The target here is an Rrf2 family transcriptional regulator from candidate division WOR_3 bacterium SM23_60, possibly one domain of the full protein. Rrf2 proteins are DNA-binding regulators, and many of them sense their signal through an iron-sulfur cluster.

Target sequence: MKLMTRSRYAIRALLELAKQPPGEVLSLSIIAKRQRIKPNYLEQILFRLRQANLIKGKKGPGGGFFLARDPKKIRLKDIFDSVGETTAPLQCLLGKADKYCARVTPCPMQECWHELKSELDLFFSKHTLNDMCSRKTTLKKE

The site is mostly helical. A greasy groove runs through the target's I11, L15, F80, L116, L120, F123, M132 and L139, and charge surrounds it: E115, E119 and E142 are acidic, while R8, R12, R135, K136 and K140 are basic. The target's first few residues form a loop at one edge.

The binder is a 65-residue minibinder with three helices. Helix 1 supplies most of the contacts, and helix 3 adds some near the target's Y100 and W113.

Starting binder: GLSPSAEAELRAAQAQFRPAIIPVIVLRLLGLDFEDPEIQAYIQRQADKISDADLREIFFDFVRQ

Predicted starting complex, target first:
């Protein structure tokens, strides 16, 4: 299972919508092209974002999607929850955990993985879509 | 269980891993191009903070996702 793939694509789609003037829409095809996301996969993600009231759709000619909330009011945690993705980083590590957690009770590495998840959850609860917009701009200028 | 020295080594490795991986996870969420040489150099600098070779391999497995 790829780590945070649904959330990564959801954030990228939401960042595209956040670039638009308030109320202006982007079609699925434009978002998919700009972010290089398979349209069928993006459609599944946009469906979940709409179900969670993070975006709205506009039907008809010139239709598409737009943000349902101010980017300052969309926490990263809200995005993760909307696409049903775990912040648990460790599934892909279980095959290698034997070096760090085998035969030890309680497992010291298991505590480390819980601490990592807690740190990520805290970050995602504190930061918003708007913060990701600003952070991306700052990193590109450096 | 683990000896006191093995516990210290494990704890030190854990302390290196989390600060190294968190900023890379954030860069991935931002949609930055991980094929960019500057991003690759940044990723390598974070990996270099991890002294344990198995944890460095796990770090790169995360990055490839």
């Amino acid at each position: 299972m790829k780590l945070m793939t649904r959330s990564r694509y959801a954030i990228r789609a939401l960042l595209e919508l956040a670039k638009q003037p308030p109320g202006e829409v982007l079609s699925l095809s434009i978002i998919a092209k700009r972010q290089r996301i398979k349209p069928n996969y993006l459609e599944q993600i946009l469906f979940r974002l709409r179900q969670a009231n993070l975006i709205k759709g506009k039907k008809g000619p010139g239709g598409g999607f737009f943000l349902a909330r101010d980017p300052k009011k969309i926490r990263l945690k809200d995005i993760f929850d909307s696409v049903g993705e775990t912040t648990a980083p460790l599934q892909c590590l279980l095959g290698k955990a034997d070096k760090y957690c085998a035969r030890v009770t309680p497992c010291p590495m298991q505590e480390c993985w819980h601490e990592l998840k807690s740190e990520l959850d805290l970050f995602f609860s504190k930061h918003t879509l708007n913060d990701m917009c600003s952070r991306k701009t700052t990193l590109k200028k450096e | 269980g683990l000896s006191p020295s093995a516990e210290a080594e494990l704890r030190a490795a854990q302390a290196q891993f989390r600060p190294a991986i968190i900023p890379v996870i954030v860069l991935r969420l931002l949609g930055l191009d991980f094929e960019d040489p500057e991003i690759q150099a940044y990723i390598q600098r974070q990996a270099d903070k991890i002294s344990d070779a198995d944890l460095r391999e796990i770090f790169f497995d995360f990055v490839r996702q």

Everything below is computed, not measured: the structures come from a prediction model, and each effect comes from comparing how well the model rated the interfaces. Whether any of these designs binds in reality is unknown. Each candidate is compared with the running best at that point.

## Candidate 1: L29E, E57L, Q65R

With L29E, E57L and Q65R together, binding was predicted to weaken, so the starting design remained the running best. L29 sits on helix 1 and packed against the target's R8, I11, F80 and F124. E57 and Q65 made only marginal contacts. The model could not place the new side chains reliably. A likely factor is the acid at 29, since a charge is poorly suited to a pocket lined by I11 and two phenylalanines.

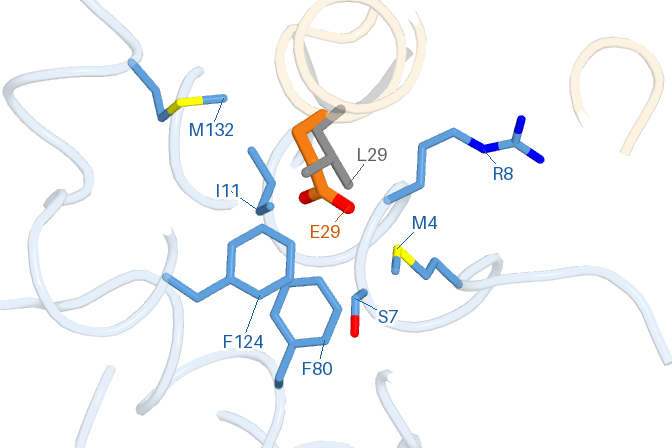
Close-up of L29E laid onto the earlier design's pose, with the old side chain in gray, the new one in orange and target residues including R8, I11, F80 and F124 in blue. In every panel, a dashed line is a polar contact in that particular model; the text goes by what most predictions agree on, which may be fewer bonds.

## Candidate 2: F17M, R18M, F62M, Q65K

With the running best as the baseline, F17M, R18M, F62M and Q65K were predicted to lower affinity for the target, and none was kept. On helix 1, F17 had packed on the target's W113, and R18 had formed salt bridges with E115 and E119. F62, on helix 3, had covered L3, P89 and L93. The variant's own contacts were too uncertain to read. Methionine carries no charge, so losing the pairing with the two glutamates may be part of the cost.

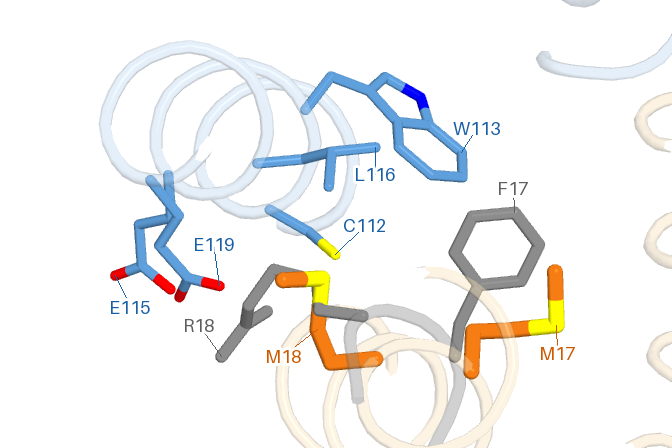
Close-up of R18M and F17M laid onto the earlier design's pose, with the target's C112, W113, E115, L116 and E119.

## Candidate 3: F17Y, I22M, L30I, D54N

The interface with the target after F17Y, I22M, L30I and D54N was plausibly less stable, according to the model, and the running best stood. I22 had packed on the target's L116 and E119, and L30 on M132, R135 and K136, both from helix 1. D54, on helix 3, had a salt bridge with K99. No trustworthy new contacts came out of the prediction. Asparagine cannot keep that salt bridge, which may have contributed, but the four changes can't be separated.

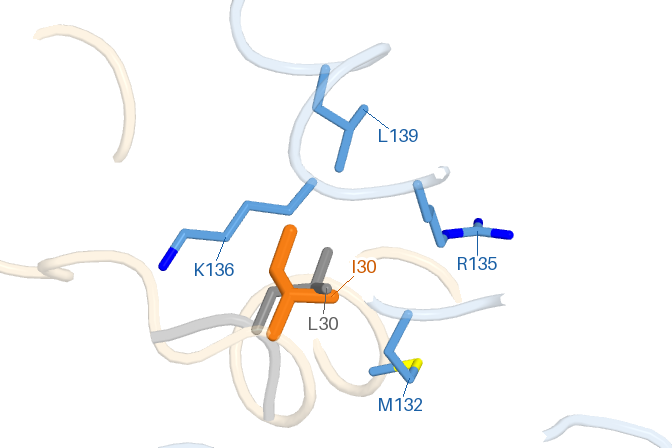
Close-up of L30I laid onto the earlier design's pose, with the target's M132, R135, K136 and L139.

## Candidate 4: G31P

For G31P on its own, the predicted affinity was an improvement over the running best, and the change was carried forward. Residue 31 is in the loop after helix 1. The glycine had only grazed the target's R12, while the proline packed against it. Elsewhere, the binder's I22 gained L120 and Y42 gained L139, though R28 lost its packing on R8 and L30 lost a backbone hydrogen bond to K136. Proline has more surface to offer than glycine, which probably helped at R12.

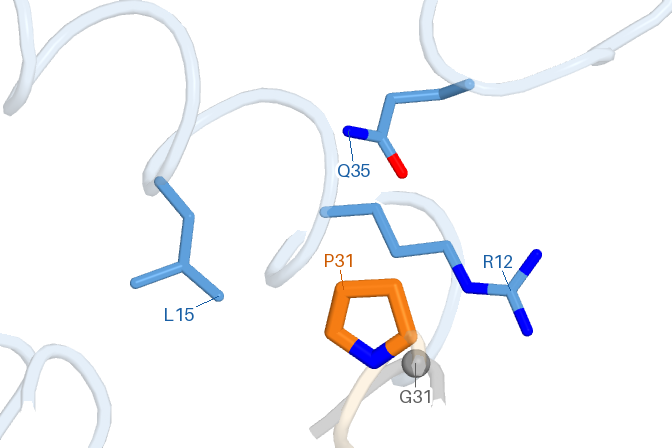
Close-up of G31P, with the target's R12, L15 and Q35.

## Candidate 5: I58Q

Scoring I58Q suggested poorer binding to the target, so P31 stayed and Q58 did not. I58 is on helix 3, where it packed on the target's W113. The glutamine had no dependable predicted position. A polar amide is usually a weaker partner for a large aromatic ring than a greasy side chain, which may explain the drop in this background.

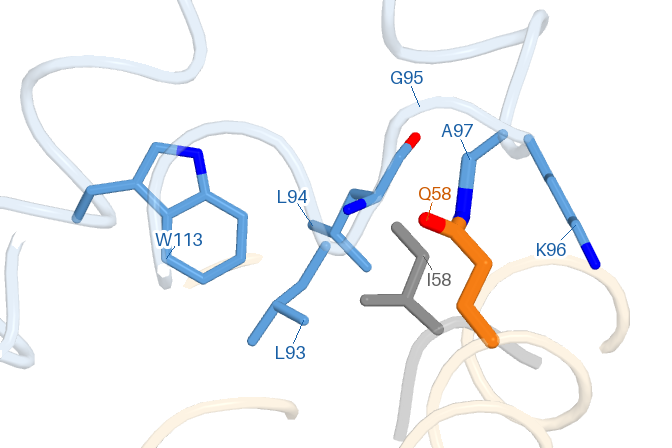
Close-up of I58Q, with the target's L93, L94, G95, K96, A97 and W113.

## Candidate 6: I25V

With I25V, binding was predicted to weaken, and isoleucine was retained. This helix 1 residue packed on the target's M4 and L120. Valine is just as greasy but slightly smaller, so it may have filled the space between them less well. The variant's contacts were not predicted firmly enough to confirm that.

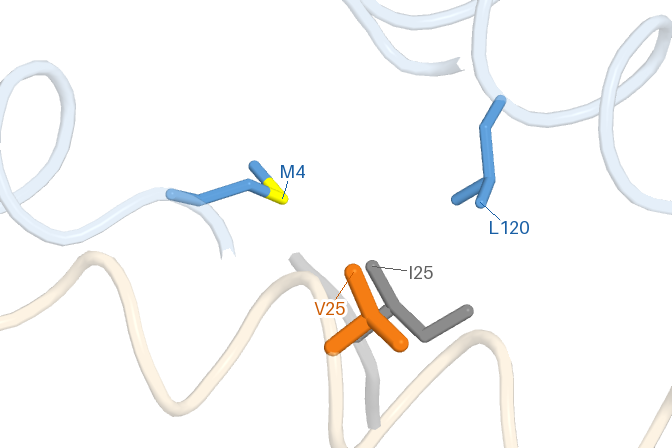
Close-up of I25V, with the target's M4 and L120.

## Candidate 7: L27Y, L29S, L30K

With the running best as the baseline, L27Y, L29S and L30K were predicted to lower affinity for the target by a large margin, and all three were dropped. These neighbors sit near the end of helix 1. L27 had packed on the target's L139, L29 on I11 and F80, and L30 on M132. The new interface was not resolved with any confidence. Two of the changes put polar groups where greasy ones had been, a plausible source of the loss.

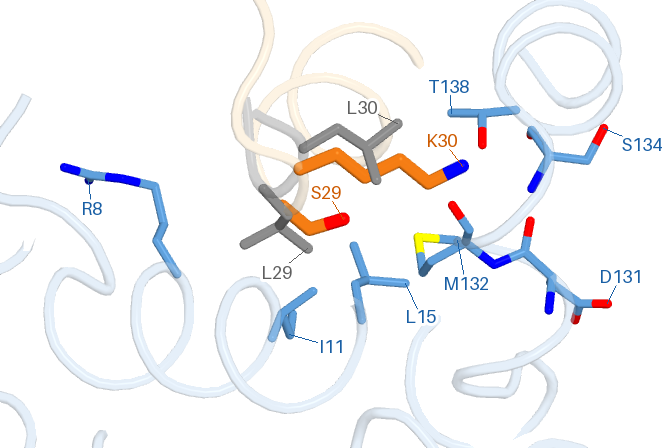
Close-up of L29S and L30K laid onto the earlier design's pose, with target residues including R8, I11, L15 and M132.

## Candidate 8: P23R, I25V, R28Y, L32E

The interface with the target after P23R, I25V, R28Y and L32E was plausibly far more stable, and this became the running best. R23 formed a salt bridge with the target's E142, and E32 formed one with K136; neither position had held a steady contact before. Y28 packed on M1 and R8, and its side chain hydrogen-bonded to the backbone of M1. V25 kept L120 but lost M4.

Opposite charges now faced each other at two places, which probably helped. I25V had looked unfavorable alone, so its partners may simply have outweighed it.

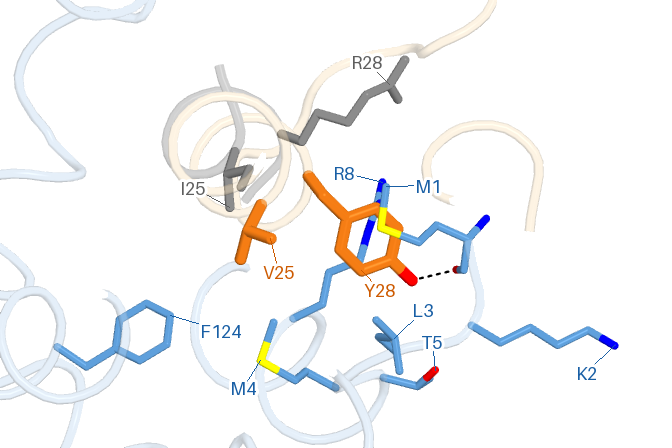
Close-up of R28Y and I25V, with target residues including M1, L3, M4, R8 and F124.

## Candidate 9: F17L, Y28R, Q46N, I58L

For F17L, Y28R, Q46N and I58L, the predicted affinity was a steep decline from the running best, which was left unchanged. Y28 had been packing on the target's M1 and R8. F17 and Q46 made only light contacts at this stage, and I58 packed on A97. The replacements had no reliable placement. Arginine at 28 brings a positive charge back beside the target's own R8, a likely but unproven contributor.

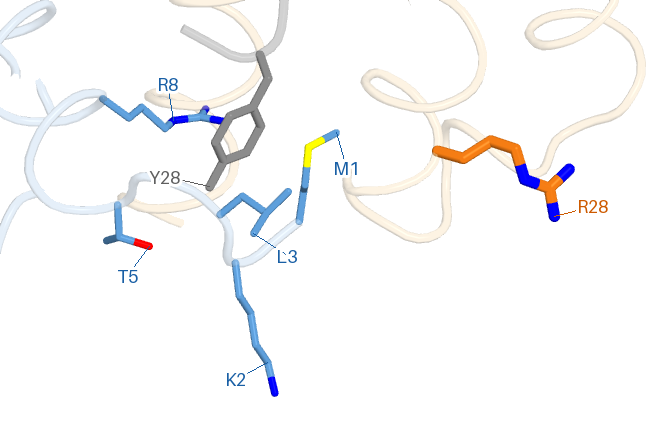
Close-up of Y28R laid onto the earlier design's pose, with the target's M1, K2, L3, T5 and R8.

## Candidate 10: Q14E, V26A, F34T, V63A

Scoring Q14E, V26A, F34T and V63A suggested much poorer binding to the target, so nothing was carried over. On helix 1, Q14 had hydrogen-bonded to the target's Y100 and packed on C112, while V26 had packed on F123, M132 and L139. F34 and V63 contributed little directly. The model gave no clear picture of the new contacts. Alanine is smaller than valine and may have left the greasy surface around F123 less well covered.

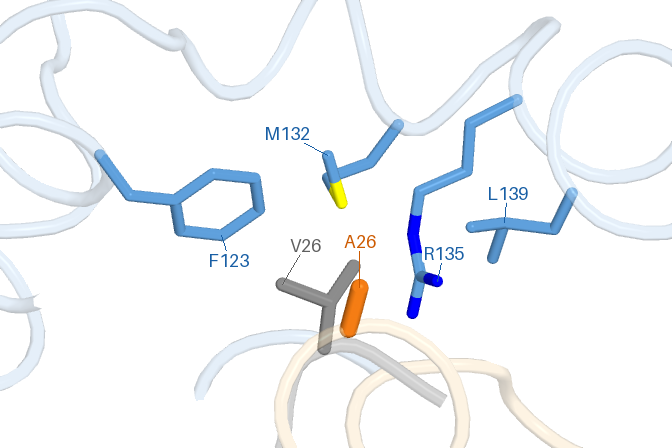
Close-up of V26A, with the target's F123, M132, R135 and L139.

## Candidate 11: I21T, K49L, L55Q

With I21T, K49L and L55Q, binding was predicted to weaken greatly, and the running best held. I21, on helix 1, had packed on the target's L116. L55, on helix 3, had packed on Y100 and M109. K49 only brushed E142. The variant's side chains could not be located with certainty. Threonine and glutamine are both more polar than what they replaced, so weaker greasy packing is a reasonable suspicion.

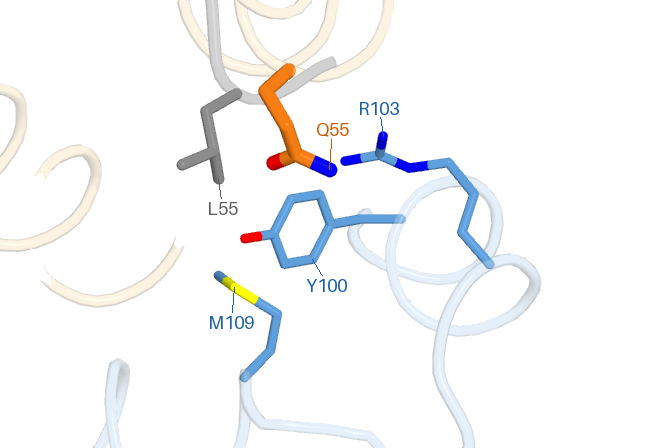
Close-up of L55Q laid onto the earlier design's pose, with the target's Y100, R103 and M109.

## Candidate 12: F17R, R18V, I39M, D61N

With the running best as the baseline, F17R, R18V, I39M and D61N were predicted to lower affinity for the target sharply, and the set was discarded. R18 had packed along the target's C112, E115, L116 and E119, with salt bridges to both glutamates. The other three positions made only slight contacts. The new arrangement was not predicted dependably. Valine cannot pair with E115 or E119, and the arginine gained next door at 17 evidently did not make up for it.

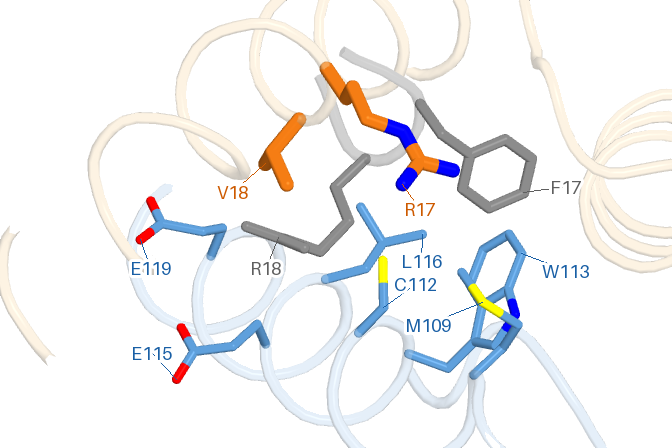
Close-up of R18V and F17R, with the target's M109, C112, W113, E115, L116 and E119.

## Candidate 13: Y28N

The interface with the target after Y28N was plausibly far less stable, so tyrosine stayed. As a lone change, this one isolates the position. Y28 had packed on the target's M1 and R8, with a side-chain hydrogen bond to the backbone of M1 and a backbone hydrogen bond to R8. Asparagine is polar too, but it is much smaller and has no aromatic ring, so lost packing is the likeliest reason. Its actual contacts remained unclear.

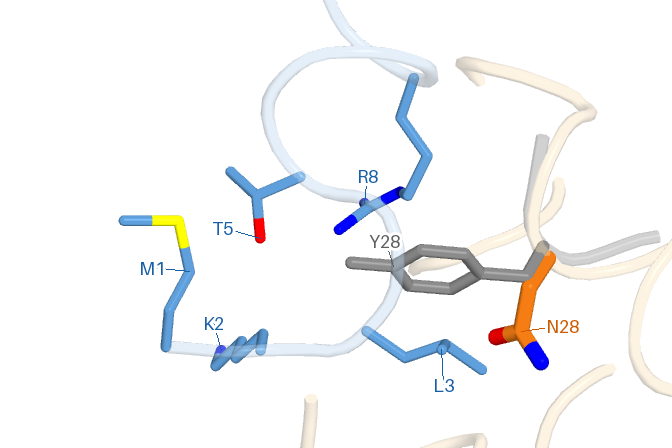
Close-up of Y28N, with the target's M1, K2, L3, T5 and R8.

## Candidate 14: I22V, R23K, L29M

For I22V, R23K and L29M, the predicted affinity was a large decline from the running best, and none was adopted. V22 lost the target's L116 and E119 but reached F123. K23 only grazed E142, where R23 had held a salt bridge. M29 touched more of the target than L29 had, adding M4 and S7. Extra contacts at 29 therefore did not rescue the design, and the missing salt bridge at 23 may be one reason.

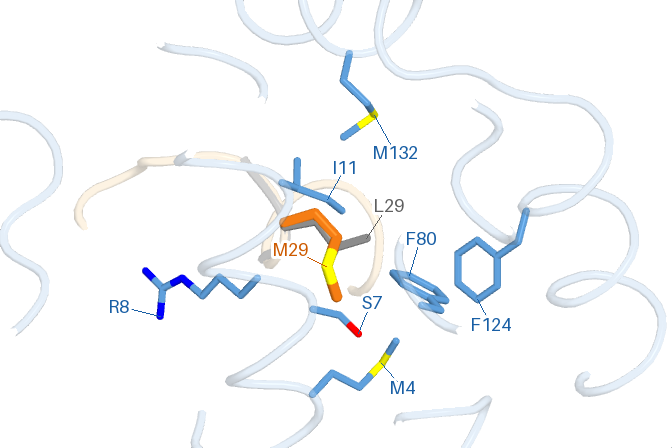
Close-up of L29M, with target residues including M4, S7, R8, I11 and F80.

## Candidate 15: G1E, R18Q, V26G, Y42F

Scoring G1E, R18Q, V26G and Y42F suggested far poorer binding to the target, and the running best was unchanged. R18 had its salt bridges with the target's E115 and E119, V26 packed on F123, M132 and L139, and Y42, on helix 2, packed on L139 and K140. G1 touched nothing steadily. Again the new contacts were unreadable. Glutamine is polar but uncharged, so it could not replace the salt bridges, a probable part of the loss.

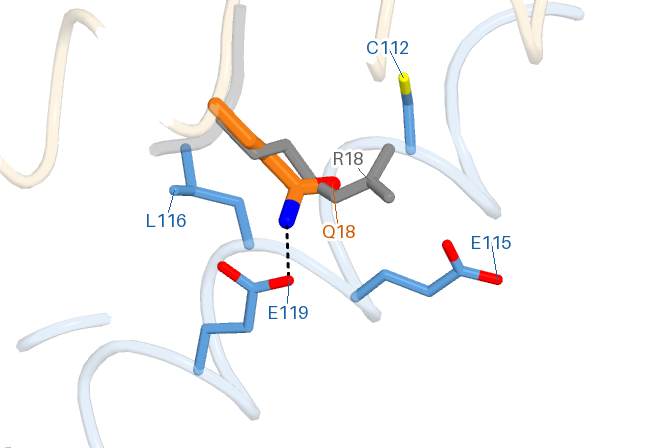
Close-up of R18Q, with the target's C112, E115, L116 and E119.

## Candidate 16: E7A, P31G, D54A, I58Q

With E7A, P31G, D54A and I58Q, binding was predicted to improve, and all four were carried forward. That restored the original glycine at 31 and brought in Q58, which had looked unfavorable alone.

The direct contacts mostly shrank. G31 only skimmed the target's R8 and R12, A54 gave up a salt bridge with R103, and Q58 lightly touched W113 after I58 had packed on A97. Meanwhile, the binder's F17 gained packing on M109 and C112, and R23 gained L139. Those gains may matter, but the contacts don't settle which change helped.

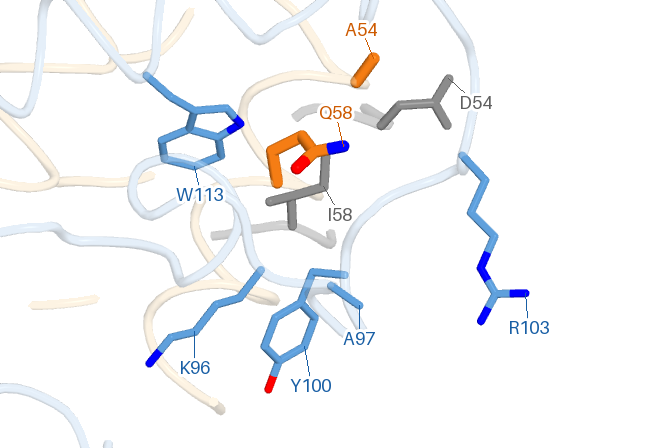
Close-up of I58Q and D54A, with the target's K96, A97, Y100, R103 and W113.

## Candidate 17: R23Y, V26I, L30F, D61Y

With the running best as the baseline, R23Y, V26I, L30F and D61Y were predicted to lower affinity for the target severely, and all were rejected. On paper the packing grew: F30 added the target's R135 and L139, and Y61 reached Y100. I26 kept V26's contacts with F123 and L139. But Y23 lost the salt bridge with E142, and the binder's E32 lost its salt bridge with K140. Losing those charge pairs may have cost more than the added bulk returned.

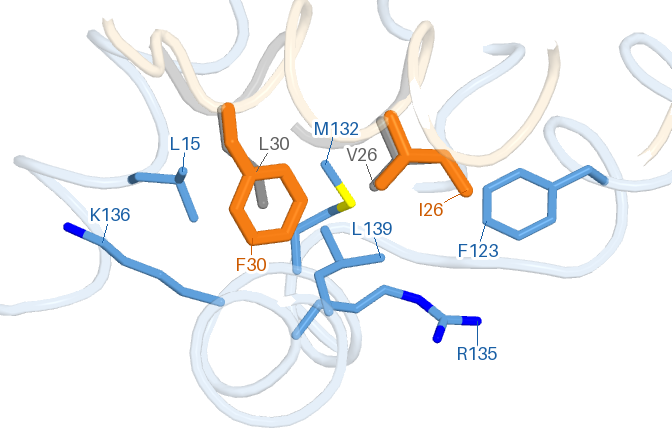
Close-up of L30F and V26I, with target residues including F123, M132, R135, K136 and L139.

## Candidate 18: P19R, F34L, A53P

The interface with the target after P19R, F34L and A53P was plausibly more stable, and this became the running best. Positions 19 (helix 1) and 53 (helix 3) had no steady target contact before or after, and L34 packed on the target's M1 just as F34 had. The differences lay elsewhere: the binder's I21 gained W113, L27 gained K136, and L30 regained its backbone hydrogen bond to K136. Contacts at the changed residues don't explain the gain.

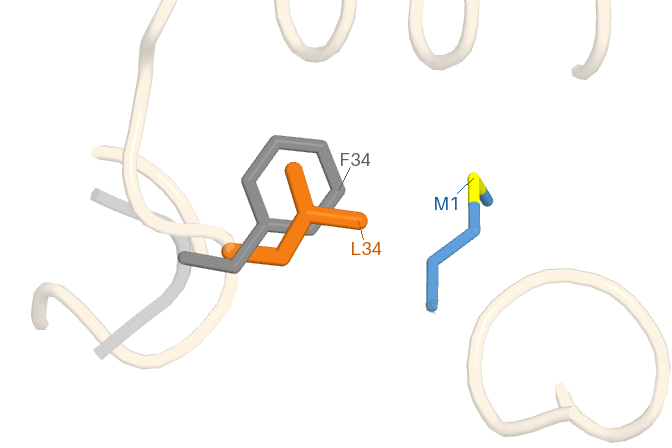
Close-up of F34L, with the target's M1.

## Candidate 19: A13L, R23N, L30P

For A13L, R23N and L30P, the predicted affinity was a very large decline from the running best, so the previous design stood. L13 found no steady contact. N23 lost the salt bridge with the target's E142. P30 kept M132 but lost R135, K136 and the backbone hydrogen bond to K136. Proline generally fits poorly within a helix, which may have added to the damage.

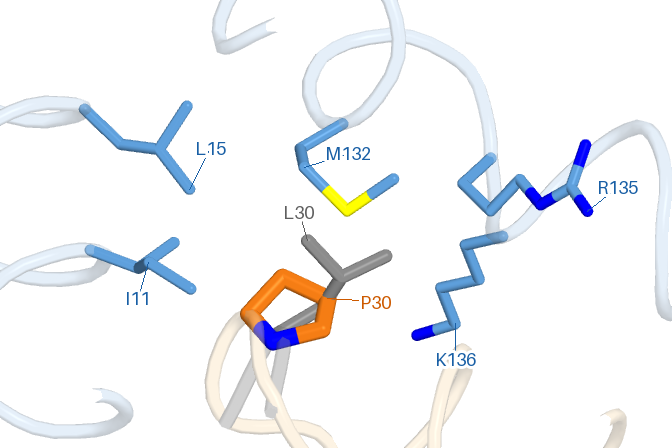
Close-up of L30P, with the target's I11, L15, M132, R135 and K136.

## The overall best

The best design overall was candidate 18, predicted to bind far better than the starting one. It differs from the start by E7A, P19R, P23R, I25V, R28Y, L32E, F34L, A53P, D54A and I58Q.

Final binder: GLSPSAAAELRAAQAQFRRAIIRVVVLYLLGEDLEDPEIQAYIQRQADKISDPALREQFFDFVRQ

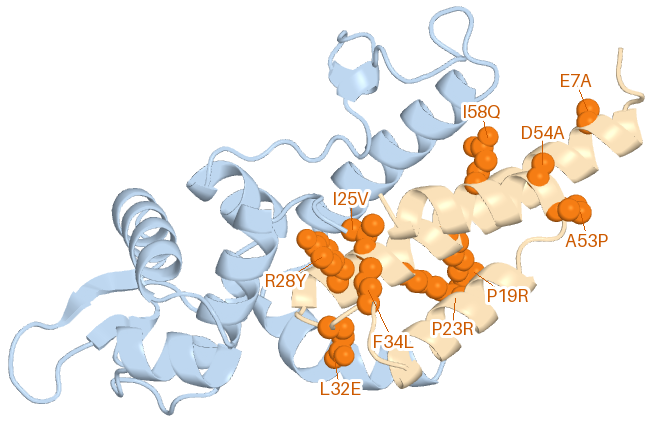
The whole final complex, with the target in pale blue, the binder in pale orange and the side chains that differ from the start as orange spheres.

## What this target wants from a binder

The predictions favor a long helix with a greasy face and charges matched at its edges. Along helix 1 of the binder, I21, I22, V26, L27, L29 and L30 cover the target's groove from W113 and L116 to M132 and L139. Every replacement tried at these positions fell in a losing group, including conservative ones such as L30I, V26I and L29M. That favors leaving them alone, though no single residue was isolated. F17 and L55 follow the same pattern near M109.

Position 28 has the clearest evidence. Tyrosine suits the target's M1, L3 and R8, asparagine alone was much worse, and arginine lost as part of a group.

The charged positions call for specific partners. R18 faces E115 and E119, and methionine, valine and glutamine all lost there. R23 faces E142, and lysine, tyrosine and asparagine all lost. E32 pairs with K136 and K140, but it arrived in a group and was never tested alone. All three deserve keeping, with the caveat that their effects were always mixed with others.

Some positions depend on context. I25V and I58Q each looked worse alone, yet both sit in the best design. Position 31 accepted proline at one stage and glycine at another.

What the predictions advise against is polar or charged side chains in the groove, loss of the salt bridges at its rim, and positive charge beside the target's R8. They also warn against counting contacts alone, since some variants touched more of the target and still fared far worse.